# Nanobody mutations against Hexamita inflata calmodulin

The target was calmodulin from Hexamita inflata.

Target sequence: MGCSPSKVKPVISTAEIDLTQKDIDEMFKQLDVNGDTSISAAEVHSLVTSFGVTVNLKTIQILIYCADKSGDGTIQKKEMKHLVELILNIEKMQEEFSKAVDSDNENDVKIEEFEHMKNKLGWDIEVPKKNLNRIEFQELIMKYIQD

Starting nanobody, numbered sequentially along the chain: DVQLVESGGGLVQAGGSLRVSCAASGRNLFIDTMGWFRQAPGKEREFVAAIRLGSGSTYYADSVKGRFTISRDSAKNTVYLQMNSLKPEDTAVYYCAARNIPRKKNPVLPEYYQYWGQGTQVTVSS

In silico complex, binder last:
């Protein structure tokens, strides 16, 4: 519930995320250019980009949906830790994709490599019937995270 | 993108002091950590100091502890390295670096930093 997907277990544990309240306050200060107590979808996109993660608009909307417990379409300070945890896990999932791709300059993960990766990560998802590129991989995983 | 600009380098006598600064600018910017690395001629780039912008936690290489102090201006994305009791072996190009990701990994390794300045020369004469 609230995008804590049982089928796609987090790659990175909360113990690896170093976020104190002072860190969250600094993040909010750096992102909240208008001095509001909340950040917008545009500022969420800025945060994702700062973490080196390339995502489309649909992924930004899913991130906000998952982190926004108040349901007002914005992210408040109390929701920031959960948002950061989601973003860092997407970053780590992309890293696992990169490890699974054949080292000989391949851009796609093969079906058997995907199956090996999902079993290693403890993911309870269907193996796709085709090789996946990075975008297709992200969309598949976000579908399971959303529900 | 983040742009880092160092300033304040120069020539100083051994035992003297120097303050270098690094200003970060750019759109869509979040910076978790800013730090300093240095590279002397013929040597590998080495860690000097770092500061976490949120918590204020600082880290120092053993070779500079007690002599160098890293600090930040909370109103600006600017960090300072105050270098006291300078020695000829402190002569190097000093590079500012920035890391965006809030992980527990110790900030001493250059590969953890996504953005780098062009460097500023510090020369300590005997």
């Amino acid at each position: 519930m609230g995008c804590s997907p049982s089928k796609v277990k987090p790659v990175i544990s909360t113990a690896e995320i170093d976020l104190t309240q002072k860190d969250i306050d600094e993040m909010f200060k750096q992102l909240d250019v208008n001095g509001d107590t909340s950040i917008s979808a545009a500022e969420v996109h800025s945060l994702v980009t700062s973490f080196g993660v390339t995502v489309n608009l649909k992924t930004i909307q899913i991130l906000i949906y998952c982190a926004d417990k108040s349901g007002d379409g914005t992210i408040q300070k109390k929701e920031m830790k959960h948002l950061v945890e989601l973003i860092l896990n997407i970053e780590k999932m992309q890293e696992e994709f990169s490890k699974a791709v054949d080292s000989d300059n391949e851009n796609d993960v093969k079906i058997e490599e995907f199956e090996h990766m999902k079993n290693k990560l403890g993911w309870d998802i269907e193996v796709p019937k085709k090789n996946l590129n990075r975008i297709e991989f992200q969309e598949l995983i976000m579908k399971y995270i959303q529900d | 993108d983040v742009q880092l600009v160092e300033s304040g380098g120069g020539l100083v006598q051994a035992g003297g002091s120097l303050r270098v600064s690094c200003a970060a600018s750019g759109r869509n910017l979040f910076i978790d950590t800013m730090g300093w690395f240095r590279q002397a001629p013929g040597k590998e780039r080495e860690f000097v100091a770092a500061i976490r912008l949120g918590s204020g936690s600082t880290y120092y290489a053993d070779s500079v502890k007690g002599r160098f102090t890293i600090s930040r201006d909370s109103a600006k994305n600017t960090v300072y390295l105050q270098m006291n009791s300078l020695k000829p072996e402190d002569t190097a190009v000093y590079y500012c670096a920035a890391r965006n990701i809030p992980r527990k990994k110790n900030p001493v390794l250059p590969e953890y930093y996504q953005y780098w300045g062009q460097g500023t020369q510090v020369t300590v004469s005997s």

All structures and binding outcomes here were predicted by computer, and none was measured.

## Leu29 to His

Leu29, in the binder's CDR1 loop, only grazed the target's Gln30 and Ser50. Under the His variant, interaction with the target was predicted to be favoured. His29 packed against target Ser50, and its polar ring may have suited that hydroxyl-bearing site better than leucine did. This variant became the template, the design on which further mutations were made.

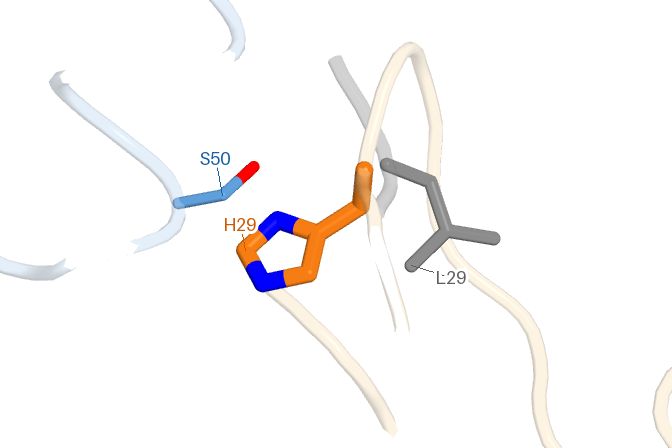
Leu29 to His beside target Ser50, with the old side chain gray, the new one orange and the target blue. These views use one predicted model apiece and draw its polar contacts as dashes; only those that persist from model to model count as bonds in the text.

## Gly54 to Tyr

Gly54, in CDR2, lay in light contact with the target's Lys22, Asp23 and Glu26. Tyrosine here yielded a far looser predicted binder, with no reliable pose. Glycine has no side chain, so a large ring probably crowded this target helix. The template was kept.

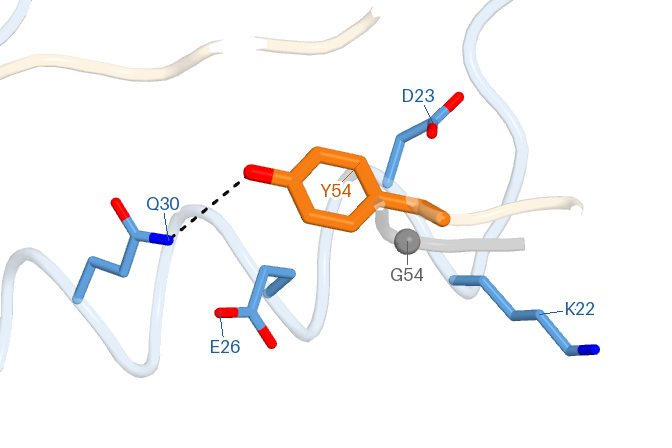
Gly54 to Tyr near target Lys22, Asp23, Glu26 and Gln30.

## Ile31 to Pro, Arg52 to Gly and Tyr115 to Asp

The backbone of Ile31 in CDR1 hydrogen-bonded to target Gln30. Arg52 in CDR2 formed salt bridges with target Asp18 and Asp23 and bonded to the Asp18 backbone, while Tyr115 in CDR3 brushed target Ser50.

With all three mutations, predicted affinity fell sharply, and the template stayed. No dependable pose emerged. Glycine cannot form salt bridges and proline lacks a backbone NH, so either could have mattered, but the effects were not separated.

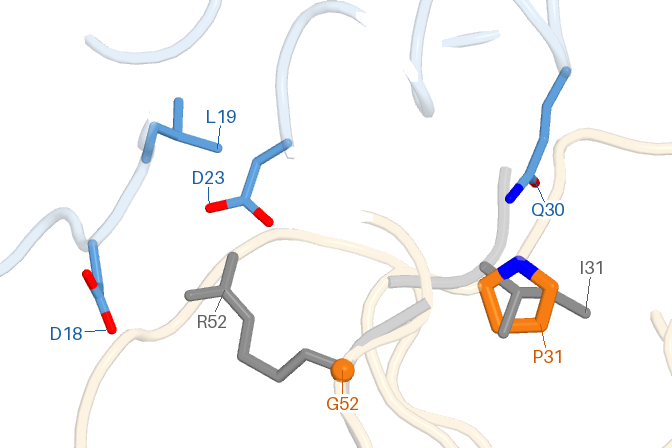
Arg52 to Gly and Ile31 to Pro, overlaid on the template's pose, with target Asp18, Leu19, Asp23 and Gln30.

## Asn100 to Asp

Asn100, in CDR3, packed against target Ser50 and hydrogen-bonded to its backbone. Predicted binding with Asp was worse than that of the template, which was retained. Asp100 kept only a faint contact with Ser50, and binder Phe30 lost its packing on target Leu47. A carboxylate cannot donate a hydrogen bond, and its charge was probably unwelcome near a backbone carbonyl.

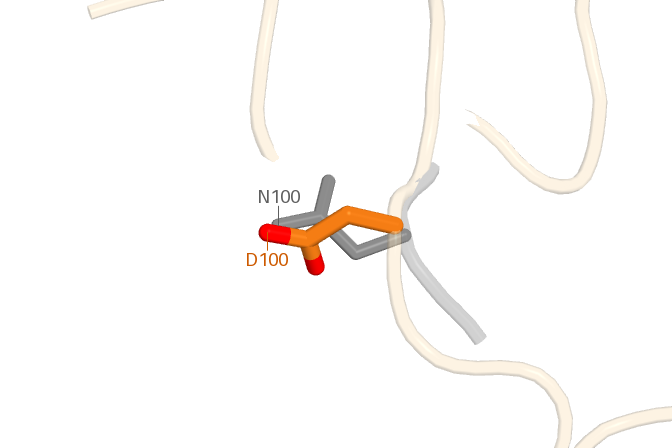
Asn100 to Asp, with the old binder overlaid on the new pose and no target residue near enough to draw.

## Asn28 to Gln, Asn100 to Tyr and Pro102 to Asn

Asn28 in CDR1 lightly touched the target's Val33, Ser46 and Ser50. In CDR3, Asn100 bonded to target Ser50 and Pro102 packed against target Leu19.

The modelling suggested that these mutations greatly loosened binding, and it settled on no trustworthy pose. Replacing a rigid, nonpolar proline may have cost both loop shape and packing, although its share was unknown. None of the three was kept.

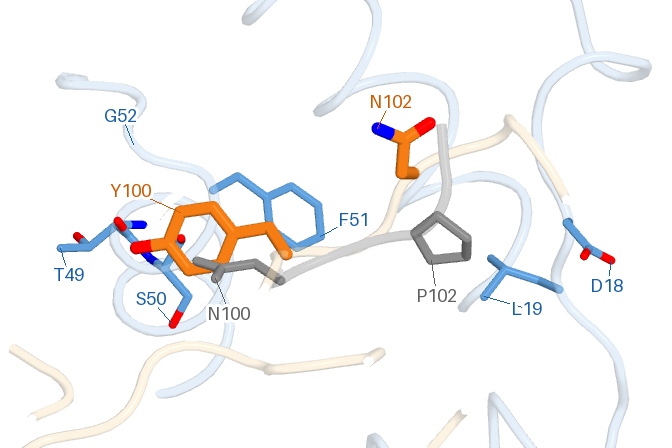
Pro102 to Asn and Asn100 to Tyr, overlaid on the template's pose, with target residues including Leu19, Ser50 and Phe51.

## His29 to Gln, Arg52 to Leu and Lys105 to His

His29 rested on target Ser50, Arg52 paired with target Asp18 and Asp23, and Lys105 in CDR3 had no stable contact. Under this variant, interaction was predicted to be strongly disfavoured, and the template stood. The complex could not be placed reliably. Losing the arginine's salt bridges was again a plausible cause, but Arg52 was never changed alone.

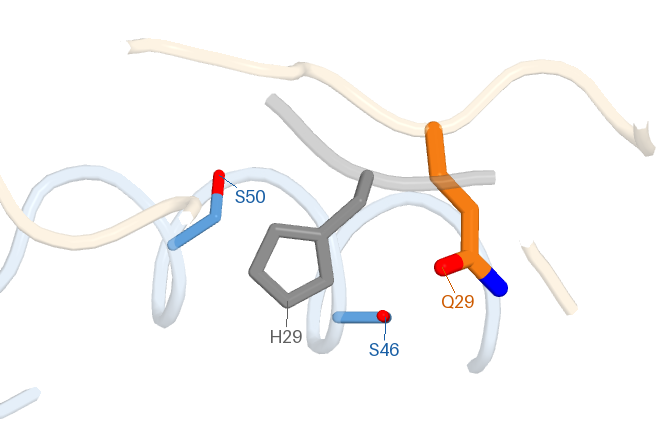
His29 to Gln beside target Ser46 and Ser50.

## Phe30 to Tyr, Leu53 to Lys and Gly54 to Asn

Phe30 in CDR1 packed against the target's Met27, Gln30, Leu47 and Phe51, and its backbone bonded to target Ser50. In CDR2, Leu53 lay against target Glu26, and Gly54 skimmed the same helix.

Together, the mutations yielded a much looser predicted binder without a credible pose, so they were dropped. A hydroxyl in a largely nonpolar site or crowding at position 54 could have been responsible.

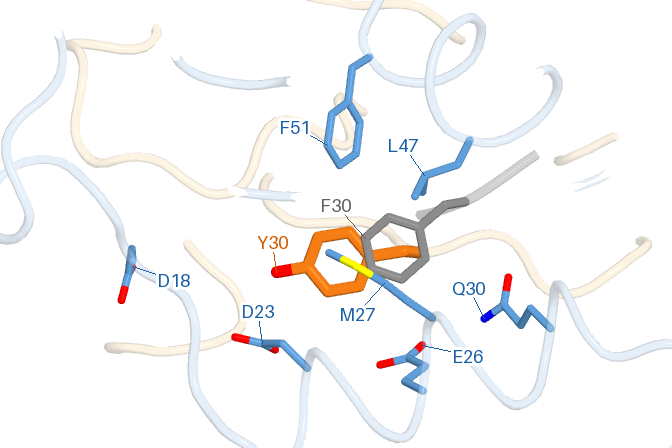
Phe30 to Tyr among target residues including Met27, Gln30, Leu47 and Phe51.

## Asn100 to Tyr

Asn100, with its bond to the target's Ser50 backbone, was now changed to Tyr alone. Predicted affinity fell, and the template was unchanged. No pose was reliable enough to interpret, though the ring may have been too bulky. The drop was smaller than in the triple variant containing Tyr100, suggesting that Gln28, Asn102 or both had added harm.

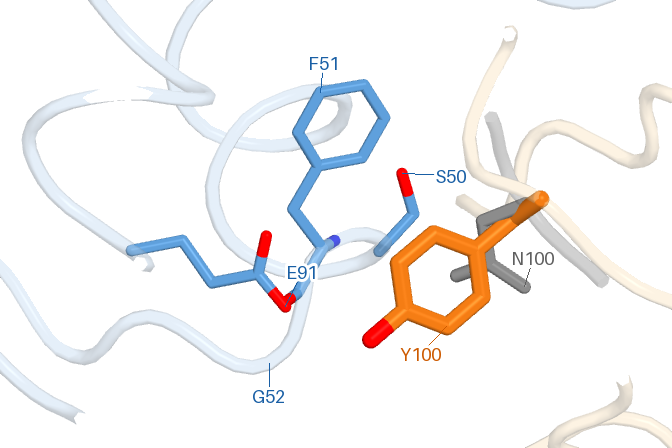
Asn100 to Tyr near target Ser50, Phe51, Gly52 and Glu91.

## Asn28 to Phe, Asp32 to Asn and Leu53 to Gly

Asn28 made only glancing contacts, and Leu53 packed against target Glu26. Asp32 in CDR1 had sat near the like charge of target Asp23 in the starting design. Predicted binding after these mutations was better than that of the template, and all three were carried forward.

The pose shifted. Phe28 packed against the target's Met27, Gln30, Leu31, Leu47 and Ser50, taking over much of the site that binder Phe30 had occupied. Asn32 hydrogen-bonded to the side chain and backbone of target Asp18, while Gly53 made no lasting contact. Binder Arg27 and His29 gained bonds to target Ser46 and Gln30, respectively.

Filling a hydrophobic patch and removing a negative charge near target aspartates both made chemical sense, but no single mutation could be credited.

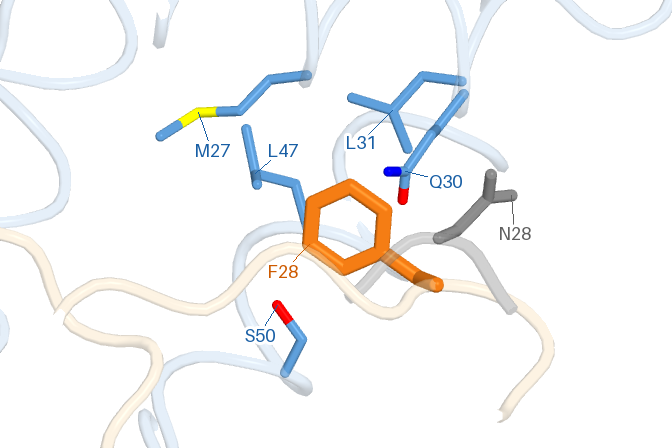
Asn28 to Phe, with the old binder overlaid on the new pose, against target Met27, Gln30, Leu31, Leu47 and Ser50.

## Gly54 to Tyr in the shifted pose

Gly54 now lay at the edge of the target's Asp18, Thr20 and Asp23. The modelled complex suggested that Tyr loosened binding, so glycine stayed. Tyr54 packed against target Lys22, Asp23 and Glu26, but binder Phe28 lost target Met27 and binder Asn100 lost target Phe51. The ring apparently found room at the expense of packing elsewhere.

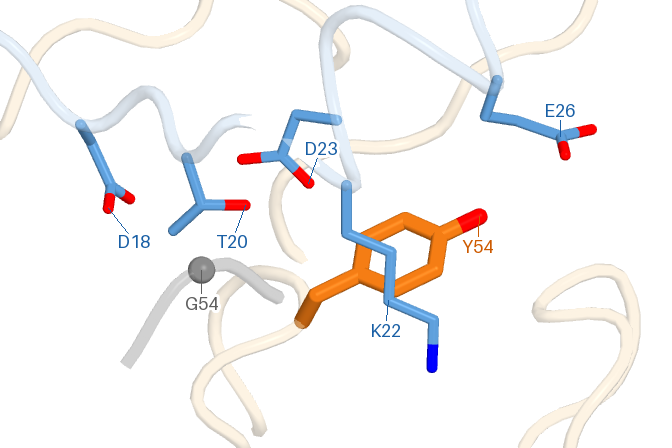
Gly54 to Tyr with target Asp18, Thr20, Lys22, Asp23 and Glu26.

## Asn100 to Ser

Asn100 still bonded to the target's Ser50 backbone and now packed against target Phe51. Under the Ser variant, interaction was predicted to be favoured, making it the new template.

Ser100 touched both residues only lightly. Binder Ile101 gained packing on target Leu88, while binder Lys104 lost a bond to the target's Ala15 backbone. A small, neutral side chain may have let CDR3 settle better, which would also fit the poorer results with charged Asp and bulky Tyr. The asparagine's hydrogen bond seemed dispensable in this pose.

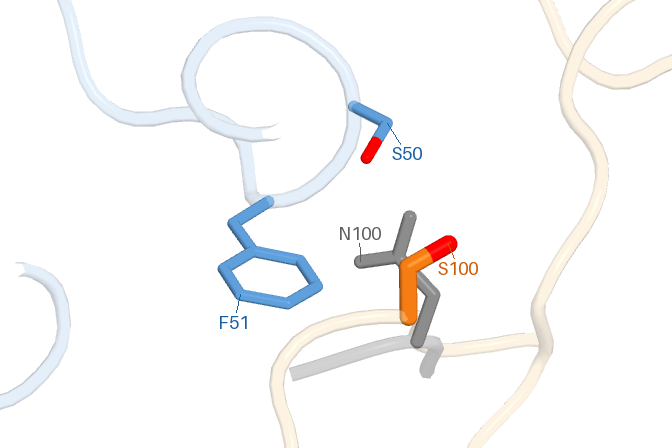
Asn100 to Ser beside target Ser50 and Phe51.

## Phe30 to Tyr, Gly54 to Tyr and Lys104 to Ala

Phe30 now packed against the target's Asp23, Glu26 and Met27, with a backbone bond to target Gln30. Gly54 remained barely in contact. Lys104 in CDR3 packed against target Glu16 and Asp18 and shared a backbone hydrogen bond with Glu16.

The combination yielded a far looser predicted binder and was set aside. Tyr30 bonded to target Asp23 and Tyr54 packed against target Lys22 and Asp23, but Ala104 held no steady contact. Binder Asn32 also lost its bonds to target Asp18, and Ile101 lost target Glu91. Crowding by Tyr54 and removal of a lysine from an acidic surface may both have contributed.

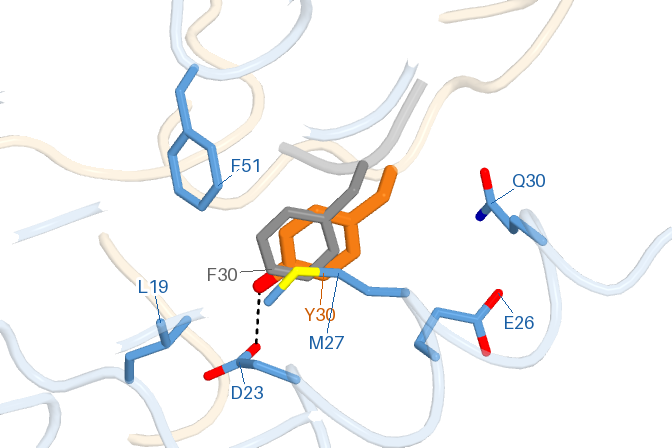
Phe30 to Tyr among target Leu19, Asp23, Glu26, Met27, Gln30 and Phe51.

## Phe30 to Tyr

Phe30, lying against the target's Asp23, Glu26 and Met27, was next mutated alone. Predicted affinity held about level, and the template kept Phe. Tyr30 preserved the contacts and added a hydrogen bond to target Asp23, which perhaps only repaid the cost of taking the hydroxyl out of water. This pointed to Tyr54, Ala104 or both as the source of the preceding loss.

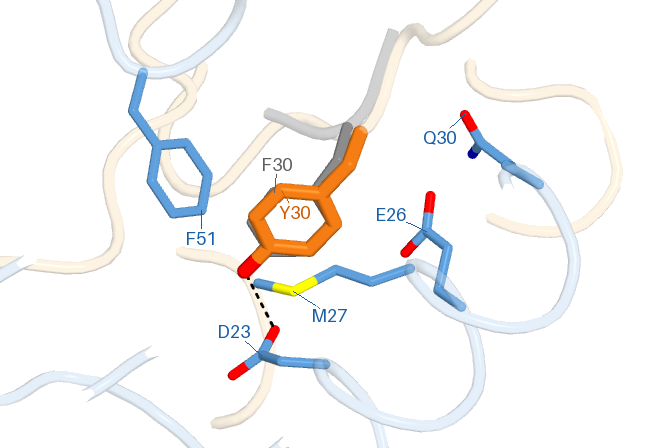
Phe30 to Tyr with target Asp23, Glu26, Met27, Gln30 and Phe51.

## Phe28 to Ile, Gly53 to Ser and Gly54 to Asp

Phe28 filled the patch around the target's Met27, Leu31 and Leu47, while both CDR2 glycines lay lightly against target Asp18. Predicted binding after these mutations was far worse than that of the template, which remained. No convincing pose was found. Isoleucine may have filled the patch poorly, and Asp54 may have been repelled by target aspartates, but neither was tested alone.

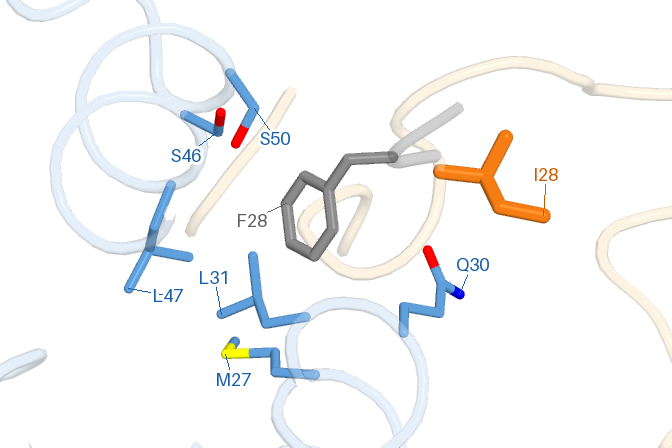
Phe28 to Ile, overlaid on the template's pose, with target residues including Met27, Leu31 and Leu47.

## Arg103 to Asn

Arg103, in CDR3, formed salt bridges with the target's Glu16, Glu91 and Glu95 and packed against target Ile12 and Lys92, despite the lysine's like charge. The modelled complex suggested that Asn greatly loosened binding, so arginine was kept. Asn103 only brushed target Glu16, Ile17, Asp18 and Glu91, and binder Ile101 lost target Leu88. The short, neutral amide probably lacked both the reach and the charge to bridge the glutamates.

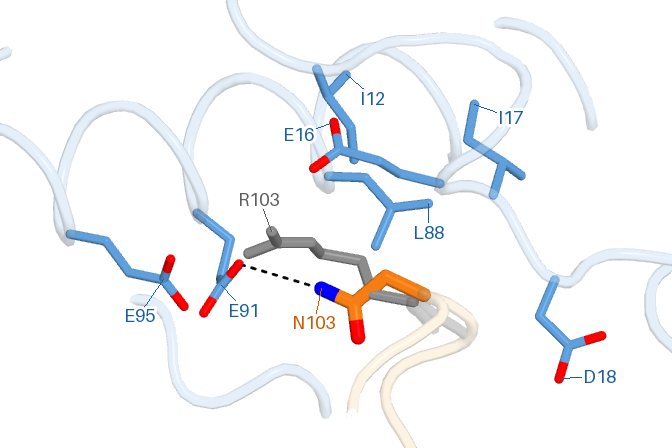
Arg103 to Asn with target residues including Ile12, Glu16, Glu91 and Glu95.

## The resulting design and the target's preferences

The best design carried Asn28 to Phe, Leu29 to His, Asp32 to Asn, Leu53 to Gly and Asn100 to Ser. It was predicted to bind far better than the starting nanobody, with moderate confidence in the interface.

Final sequence: DVQLVESGGGLVQAGGSLRVSCAASGRFHFINTMGWFRQAPGKEREFVAAIRGGSGSTYYADSVKGRFTISRDSAKNTVYLQMNSLKPEDTAVYYCAARSIPRKKNPVLPEYYQYWGQGTQVTVSS

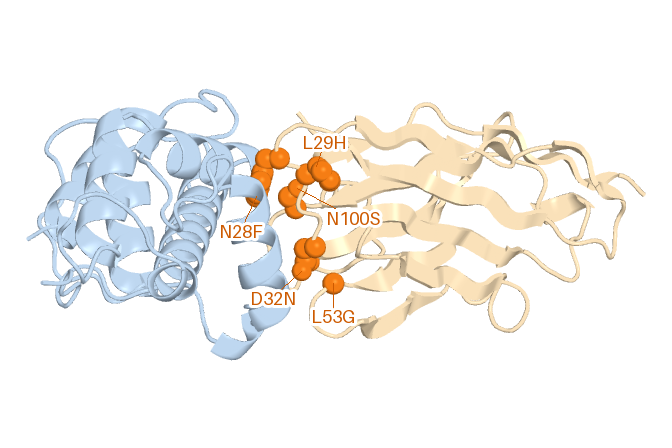
The final complex, with the target pale blue, the binder pale orange and side chains that differ from the start as orange spheres.

The predictions favoured a binder that combined hydrophobic packing with positive charge. Binder Phe28 covered the target's Met27, Leu31 and Leu47, position 30 accepted Phe or Tyr, and Ile101 and Pro102 packed against the target's Phe51 and Leu88.

The clearest single requirement was a long, positive side chain at binder position 103, facing target Glu16, Glu91 and Glu95. Binder Lys104 and Lys105 also met this acidic surface, and Arg52 and Asn32 held target Asp18, although none of those four was tested alone.

The predictions also favoured His over Leu at binder position 29, a small neutral residue at 100 and glycine at 54. They argued against bulk at 54 or 100, negative charge at 100 and removal of the arginine at 103, and suggested caution with any new contact that displaces existing packing.